The starting design is a 63-residue minibinder set against the copper chaperone PCu(A)C from an unclassified Nitrosomonadales bacterium. The target sequence may be just one domain of that protein.

Target: MIKPYQSGPHKFGWLLLALLLSTGVHADGIQVDGAWARAVPGRDSANVFMFITSVQDATLVGASSPAAKAVELRTMTHKGSMMTTHGVESVSLPANKRVDMTSIHGYHLALTGLSAPLQAGATVPLTLNVETAGKQNIKVDVRAEVRPAKK

Starting design: MEIELRFDSNGNWSLTFRFDSEDDFDELYKKAEEVVEKAKGKLSESQIRAIFNEFYDFYEDEA

A model of the two together, with the target as the first chain:
């Protein structure tokens, strides 16, 4: 005989306990989406753009790529028509905020000393160095799509 | 049109410039070349190319 059901607080209480144990988890993880770079003929430098989301408060503290001698964190600041492009030591990743690094007008990555010019349709491998609020260092592998120059 | 390049011995650089709807990008680019030329020998060739790559992407976004 199949016992098709027993409606009772015991089964519901079990599910609640299991959910509570599951919700005691963590918010540890970095998601990168929309990663891309622009191919510019004859250049050994390129900018890389992306969105980054961290499930916990964290800081992007650096990056590297086997395709380049160096990767720099940069931004552009604006005051009216005055613009300043400069390097930064880090980018804040507030918990569960999709951080926009998709424009030259804000935070972005700059690759210098590329071993070869980027080819449209290829990908550029990068490793992001992220420091969490608990002082853990996370390396995040990213593959940025290379797009053609549009103009 | 105003442009200023700052840099230090650690390889950090910043570029400040004015650009609005009445400005000519080709003129800004020429002025950037002049400023970089005066800093030649104090900047690496890689840094110089990175500076002009920022201008290229800025141009692509403004067009």
């Amino acid at each position: 005989m199949i016992k098709p059901y027993q409606s009772g607080p015991h089964k519901f209480g079990w599910l609640l306990l299991a959910l509570l144990l599951s919700t005691g988890v963590h918010a540890d993880g970095i998601q990168v989406d929309g990663a891309w770079a622009r191919a510019v003929p004859g250049r050994d430098s390129a900018n890389v753009f992306m969105f980054i989301t961290s499930v916990q408060d964290a800081t992007l503290v650096g990056a590297s790529s086997p395709a380049a001698k160096a990767v720099e964190l940069r931004t552009m600041t604006h005051k009216g028509s005055m613009m300043t492009t400069h390097g930064v030591e880090s980018v804040s990743l507030p918990a569960n905020k999709r951080v926009d690094m998709t424009s030259i007008h804000g935070y972005h990555l700059a690759l210098t000393g590329l071993s070869a010019p980027l080819q449209a349709g290829a990908t550029v491998p990068l490793t992001l160095n992220v420091e969490t609020a608990g002082k853990q260092n996370i390396k995040v592998d990213v593959r940025a799509e290379v797009r053609p120059a549009k103009k | 049109m105003e442009i200023e390049l700052r840099f230090d011995s650690n390889g950090n650089w910043s570029l400040t410039f004015r650009f609005d709807s009445e400005d000519d990008f080709d003129e800004l680019y020429k002025k950037a070349e002049e400023v970089v030329e005066k800093a030649k020998g104090k900047l690496s060739e890689s840094q110089i190319r990175a500076i002009f790559n920022e201008f290229y992407d800025f141009y692509e976004d403004e067009a």

The binder's second strand runs alongside a target strand, with L15, F17 and F19 making backbone hydrogen bonds to target T85, M83 and S81. Its second helix covers the neighbouring surface, where R49, E54 and D57 form salt bridges with target D44, R74 and R38, and F58 rests against target M76, M83 and H105. All structures and outcomes here are computed by prediction, and none is measured.

It would seem that R6E and F17I together raise predicted affinity over the starting design. Position 6, on the first strand, has no lasting contact with the target as either residue. On the second strand, I17 keeps the backbone bond to target M83 but loses the phenylalanine's side-chain contact with it, while binder N10 and N12 pick up contacts with target E89. Isoleucine suits a strand, which may help, but neither edit can be credited alone. This mutant becomes the running best.

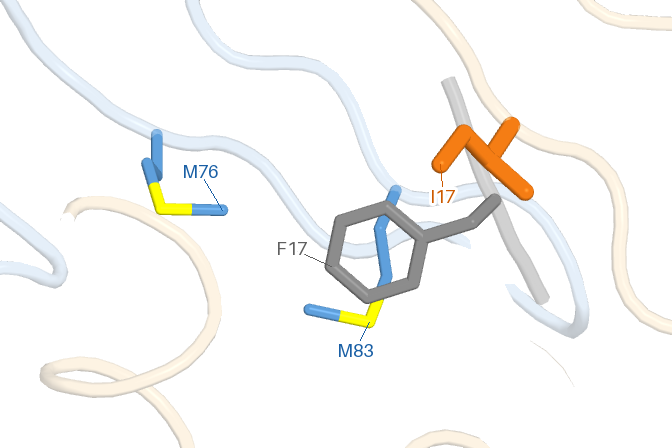
F17I beside target M76 and M83, with the old side chain in gray, the new one in orange and target residues in blue. Only one of the repeated predictions is pictured each time, with dashes for its possible hydrogen bonds; some don't hold up in repeat predictions, and the text doesn't count them.

For T16I, predicted binding is much lower. T16, on the pairing strand, lies against target M82 and T84 and hydrogen-bonds to T84. Isoleucine is similarly branched but has no hydroxyl, so losing that bond is a plausible cause. The mutant gives no reliable placement on the target, which leaves its contacts unknown, and T16 stays.

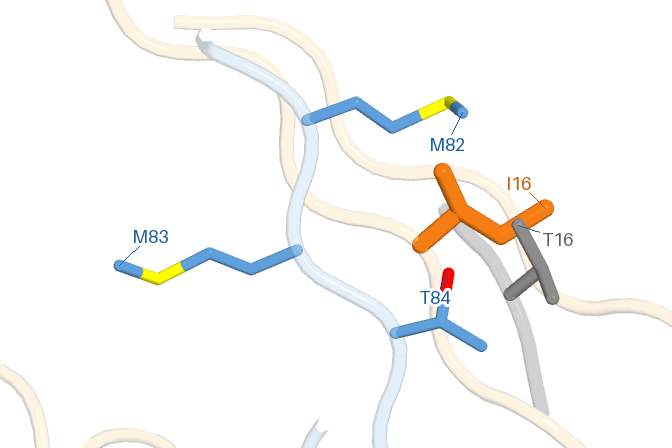
T16I with target M82, M83 and T84.

With R18N, the binder is predicted to hold the target less firmly. Both side chains touch target M82 from the second strand, and the asparagine even adds a hydrogen bond to target S81. Elsewhere, binder W13 loses its bond to target E72 and F58 its contact with target I104. A short polar side chain may cover the methionine less well than arginine's long stem. The edit is dropped.

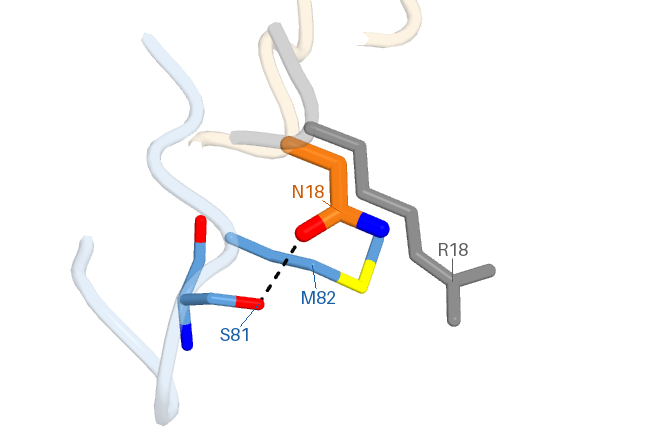
R18N with target S81 and M82.

The prediction classes the A50Y mutant as affinity-enhancing. A50, on the second helix, only grazes target S45 and T112. The tyrosine lies against target S45, R74, A110 and T112, and hydrogen-bonds to target N47. Binder E54 gains contact with target M76 while giving up a bond to T85. The ring appears to fill space that alanine leaves empty, with its hydroxyl finding a polar partner. A50Y joins the running best.

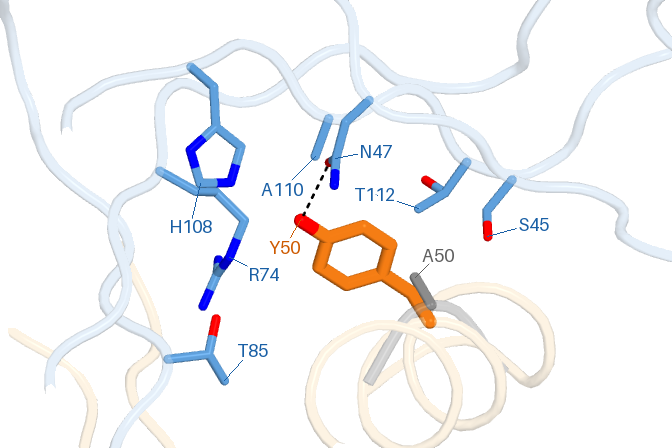
A50Y among target S45, N47, R74, A110 and T112.

N12E with Y56W would seem to leave predicted affinity far lower. N12 touches target G87 and hydrogen-bonds to target E89, whereas glutamate loses both contacts and sits near the like charge of target E72. On the helix, Y56 only brushes target R43, and tryptophan finds no stable partner. Repulsion is a reasonable suspect, though the tryptophan may share the blame. Neither edit is kept.

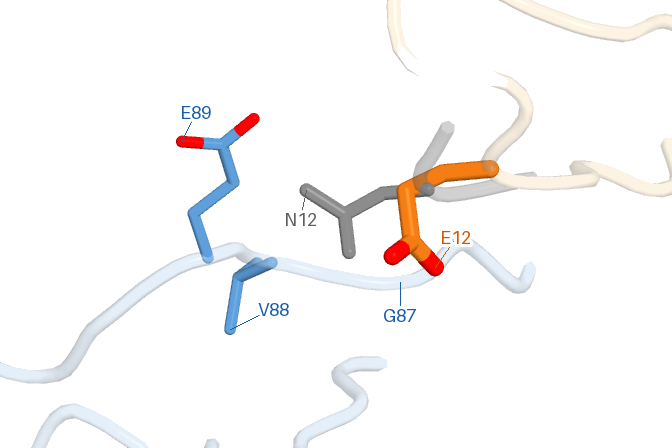
N12E with target G87, V88 and E89.

For E54Y, computed binding is lower. In the running best, E54 reaches from the helix to hydrogen-bond with target N47 and H108 and to touch M76. Tyrosine lies against target M76 and T85 but makes neither bond, and binder F19 loses its backbone bond to target S81. Added ring contact apparently does not repay the lost polar interactions, so E54 remains.

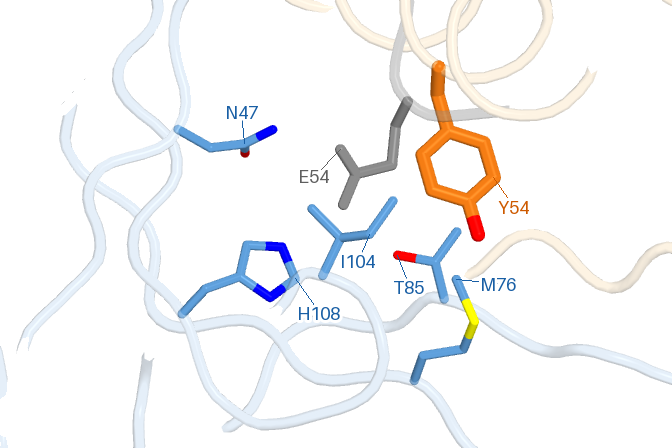
E54Y among target N47, M76, T85, I104 and H108.

With R18F, the binder is expected to hold the target about as firmly as before. Phenylalanine lies against target M82 just as arginine does. Elsewhere, binder Y50 gains a hydrogen bond to target H108, and binder D8 comes near the like charge of target E89. Taken with R18N, this suggests that position 18 needs enough bulk to cover the methionine more than it needs a charge. The running best keeps R18.

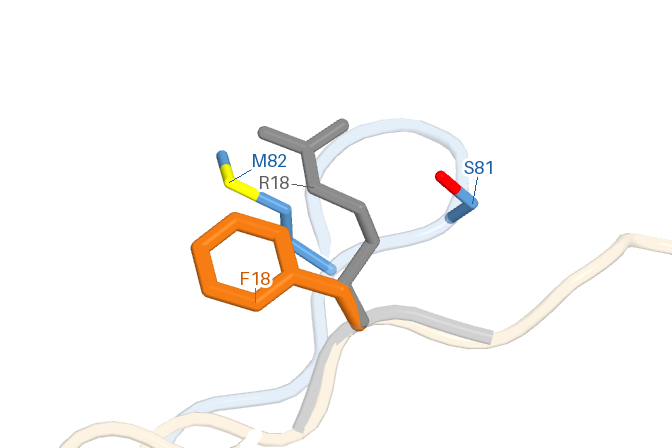
R18F with target S81 and M82.

The mutant carrying S14D and E54Y is predicted to be strongly affinity-reducing. S14 has only glancing contacts around target H86, and aspartate settles against that histidine. Y54 again trades the bonds to target N47 and H108 for contact with T85. Strand pairing frays at both ends, as binder W13 and F19 lose their backbone bonds to target G87 and S81. The drop exceeds that of E54Y alone, so aspartate, a poor strand former, probably adds a cost. Both edits are dropped.

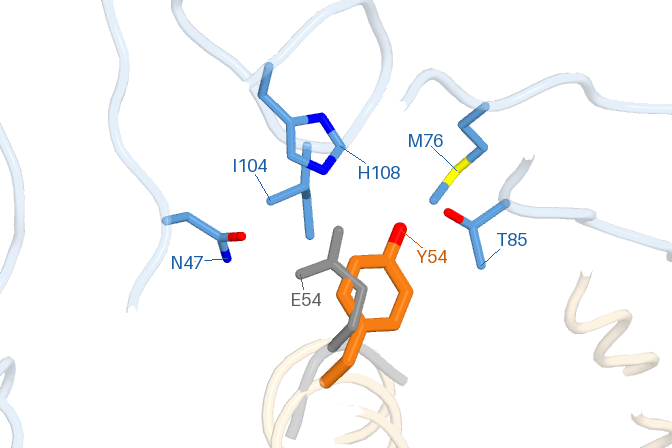
E54Y, from the mutant that also carries S14D, with target N47, M76, T85 and H108.

It would seem that E54R lowers predicted affinity sharply. The arginine touches target I104 and makes none of glutamate's contacts with target N47, H108 and M76. Glutamate can accept hydrogen bonds where arginine only donates them, and a positive charge is probably unwelcome in the region of target R74. The running best is unchanged.

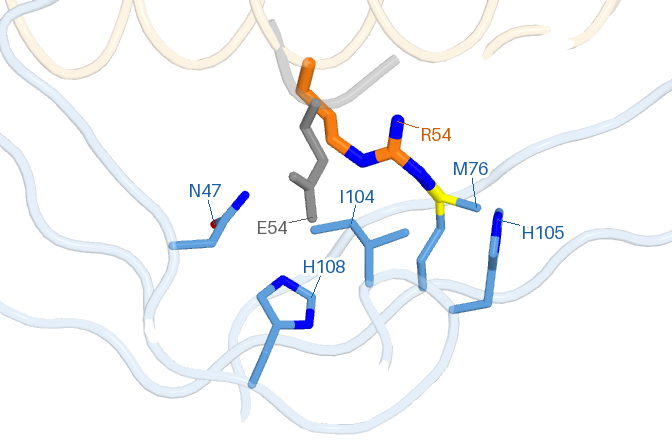
E54R among target N47, M76, I104, H105 and H108.

For I17N, modelled binding is far lower. The backbone bond to target M83 survives, but nearby the binder loses T16's contact with target T84 and F19's bond to S81, and E54 lets go of target N47. Phenylalanine and isoleucine are both hydrophobic and comfortable in a strand, whereas asparagine is neither, so it may unsettle the pairing edge. I17 stays.

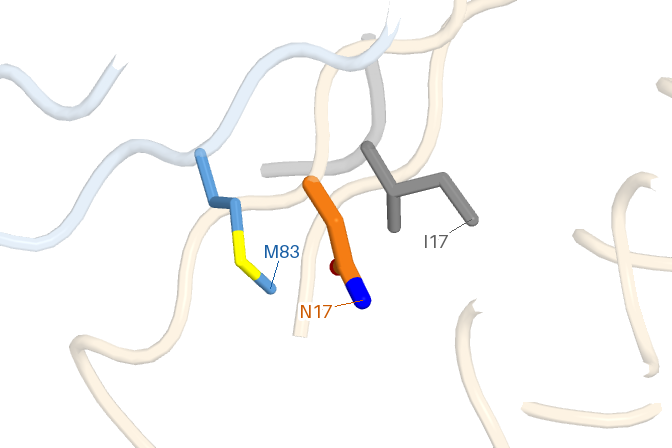
I17N beside target M83.

With Q47R, the binder is predicted to grip the target much less firmly. Q47, early in the second helix, hydrogen-bonds to target E72, and arginine turns this into a salt bridge. Next door, however, binder S46 loses its bonds to target D44 and the backbone of G113. The longer side chain may push this end of the helix out of place, costing more than the charge pair returns. Q47 is retained.

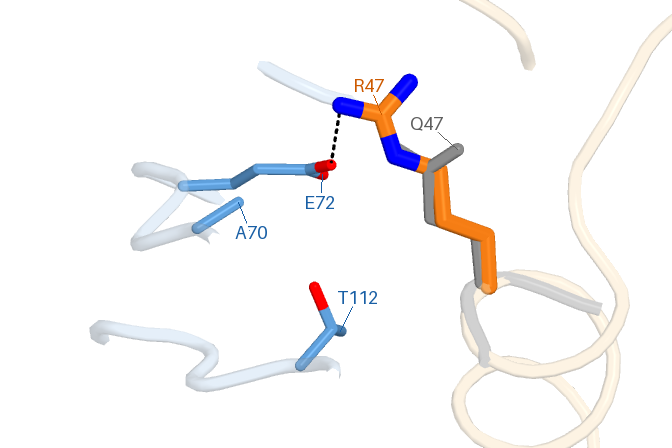
Q47R with target A70, E72 and T112.

The E54K mutant falls in the strongly affinity-reducing class by prediction. Lysine only skims target T85, and the bonds to target N47 and H108 are gone. Binder Y50 also loses target R74, and F55 loses target M76 and M83. As with arginine, a positive side chain seems to suit this site even less than neutral tyrosine does. The edit is not carried forward.

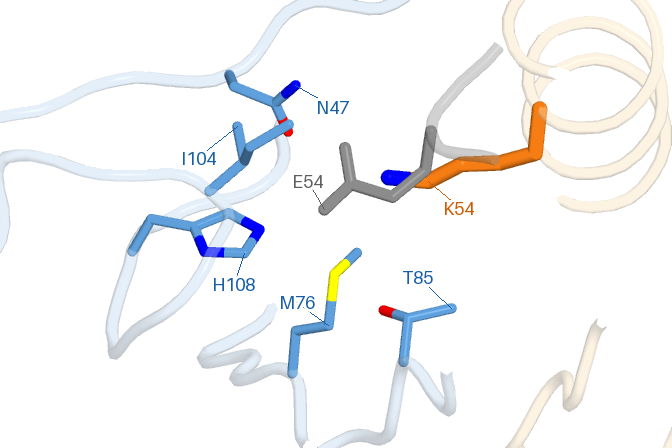
E54K among target N47, M76, T85, I104 and H108.

N53S together with E54Y would seem to leave predicted affinity lower. N53 hydrogen-bonds from the helix to target R43 and S45, while the shorter serine hardly reaches R43. Y54 touches target M76 and T85 and this time hydrogen-bonds to T85, but still misses N47 and H108. The outcome resembles that of E54Y alone, so the serine shows no clear effect of its own. Neither edit is kept.

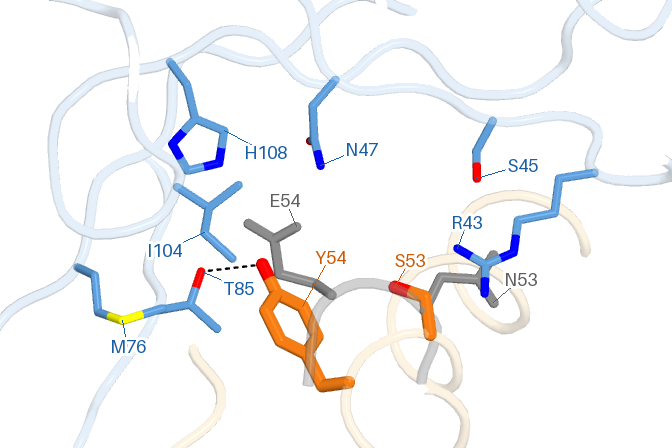
N53S and E54Y with target R43, S45, N47, M76, T85 and H108.

For L15A, predicted binding is higher. Leucine and alanine make the same backbone bond to target T85, so the contacts at this position do not explain the gain. Elsewhere, binder S14, I17 and Q47 come against target H86, M83 and T112, while a few contacts lapse, including N53's bond to target R43. A smaller side chain may let the strand and helix settle more snugly. L15A enters the running best.

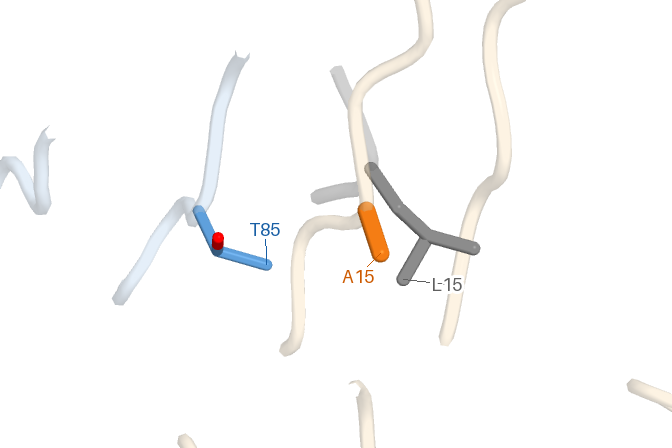
L15A beside target T85.

With F55Y, the binder is computed to hold the target far less firmly. F55, on the second helix, nestles against target M76, M83 and T85, whereas tyrosine keeps only a faint touch on M83. Binder Y50 loses its bond to target H108, and E54 its contact with M76. This largely nonpolar patch probably has neither room nor a partner for the added hydroxyl. F55 stays.

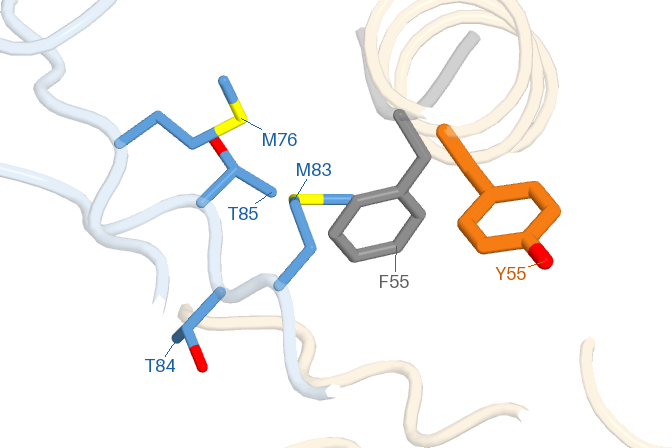
F55Y with target M76, M83, T84 and T85.

The mutant combining A15L and S46G is classed as strongly affinity-reducing in the prediction. Leucine returns to position 15 with the backbone bond to target T85 intact. S46 hydrogen-bonds to target D44 and to the backbones of D44 and G113, and touches T112, but glycine only grazes these residues. Undoing L15A presumably costs something, and the lost serine bonds and a more flexible helix probably add to it. The running best keeps A15 and S46.

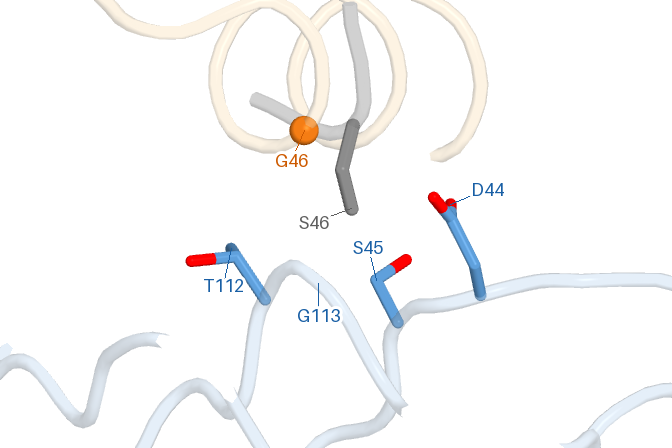
S46G with target D44, S45, T112 and G113.

It would seem that F55M leaves predicted affinity much lower. Methionine is hydrophobic, yet it makes only marginal contact with target M83 and gives up M76 and T85. Binder F19 also comes away from target M83. Alongside F55Y, this suggests that the patch selects for the shape of a plain, flat ring as well as for nonpolar character. The edit is dropped.

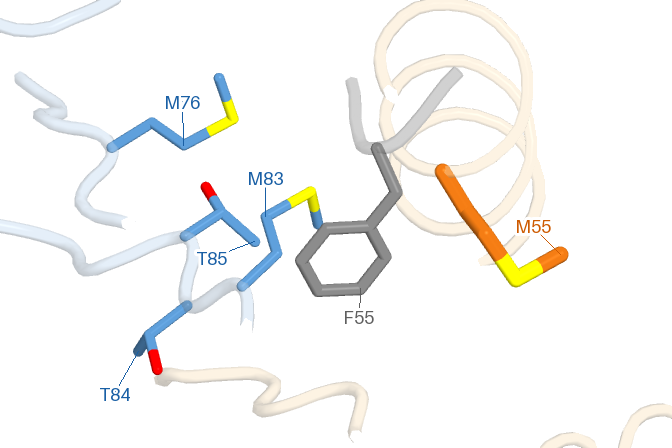
F55M with target M76, M83, T84 and T85.

For S14R with D20L, expected binding is far lower. Arginine keeps the strand's contact with target H86 and adds T84, while position 20, in a loop, has no lasting target contact as either residue. Binder D61 loses its bond to target H105, but the contacts hardly account for so large a drop, and the two edits cannot be separated. Neither is kept.

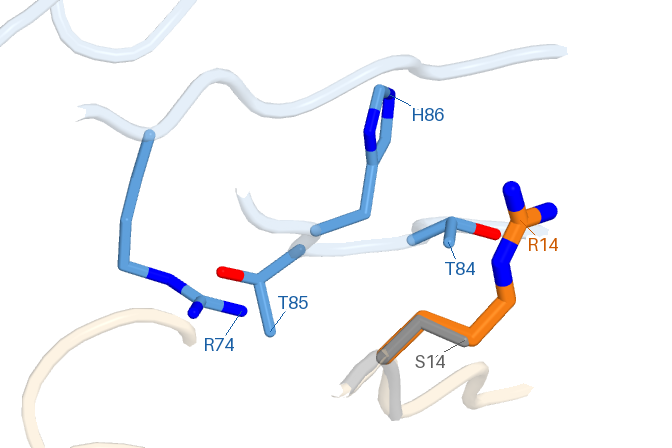
S14R with target R74, T84, T85 and H86.

With D57Q, the binder is predicted to hold the target less firmly. In the running best, D57 forms a salt bridge from the helix to target R43. Glutamine instead touches target R38 and I104 and hydrogen-bonds to N47, while binder D61 swaps its bond to target H105 for a salt bridge with R38. The new contacts apparently do not replace the negative charge beside R43, so D57 stays.

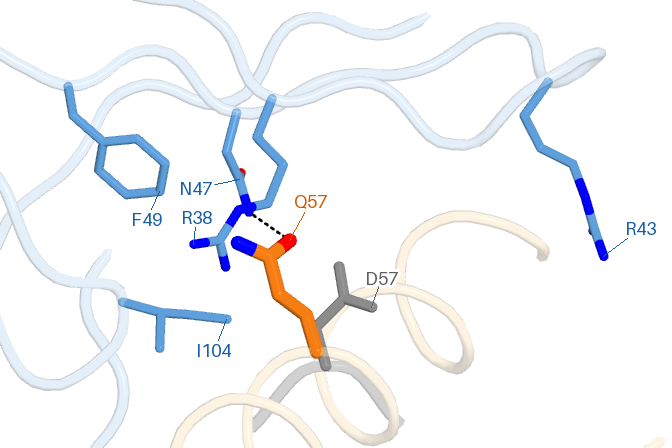
D57Q among target R38, R43, N47, F49 and I104.

The best design overall is the L15A mutant, which carries R6E, F17I, A50Y and L15A. Its predicted binding is far better than that of the starting design, and its interface is modelled with confidence.

Final design: MEIELEFDSNGNWSATIRFDSEDDFDELYKKAEEVVEKAKGKLSESQIRYIFNEFYDFYEDEA

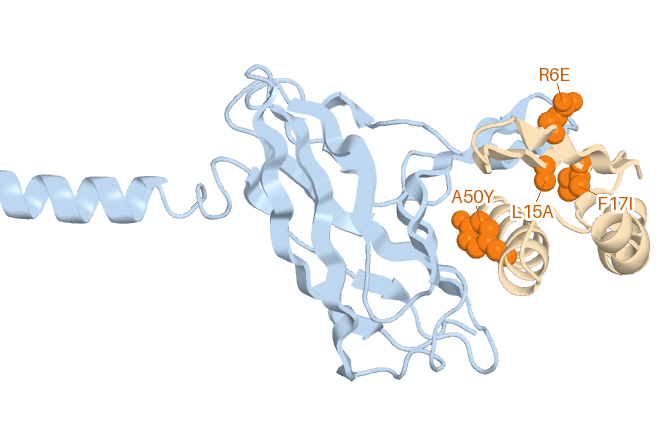
The final complex, with the target in pale blue, the binder in pale orange and the side chains that differ from the start as orange spheres.

The predictions favor a binder that pairs a strand with this target from S81 to G87, through the backbones of binder residues 13, 15, 17 and 19. Along that strand they prefer small alanine at 15, threonine at 16 to bond with target T84, a hydrophobic residue at 17, and a large side chain at 18 to cover target M82.

On the helix, they favor tyrosine at 50 to fill the space by target R74, A110 and T112, and phenylalanine at 55 against target M76, M83 and T85. F58 also lies on the methionines, though it is untested. The favored polar residues are serine at 46 for target D44 and G113, glutamine at 47 for target E72, glutamate at 54 for target N47 and H108, and aspartate at 57 for target R43.

The predictions argue against a positive charge or tyrosine at 54, isoleucine at 16, asparagine at 17 or 18, arginine at 47, and tyrosine or methionine at 55. Acidic residues at 12 or 14 and glycine at 46 also look unfavorable, though these are seen only alongside other edits. A new hydrogen bond or salt bridge is no assurance of better predicted binding when neighbouring contacts are lost with it.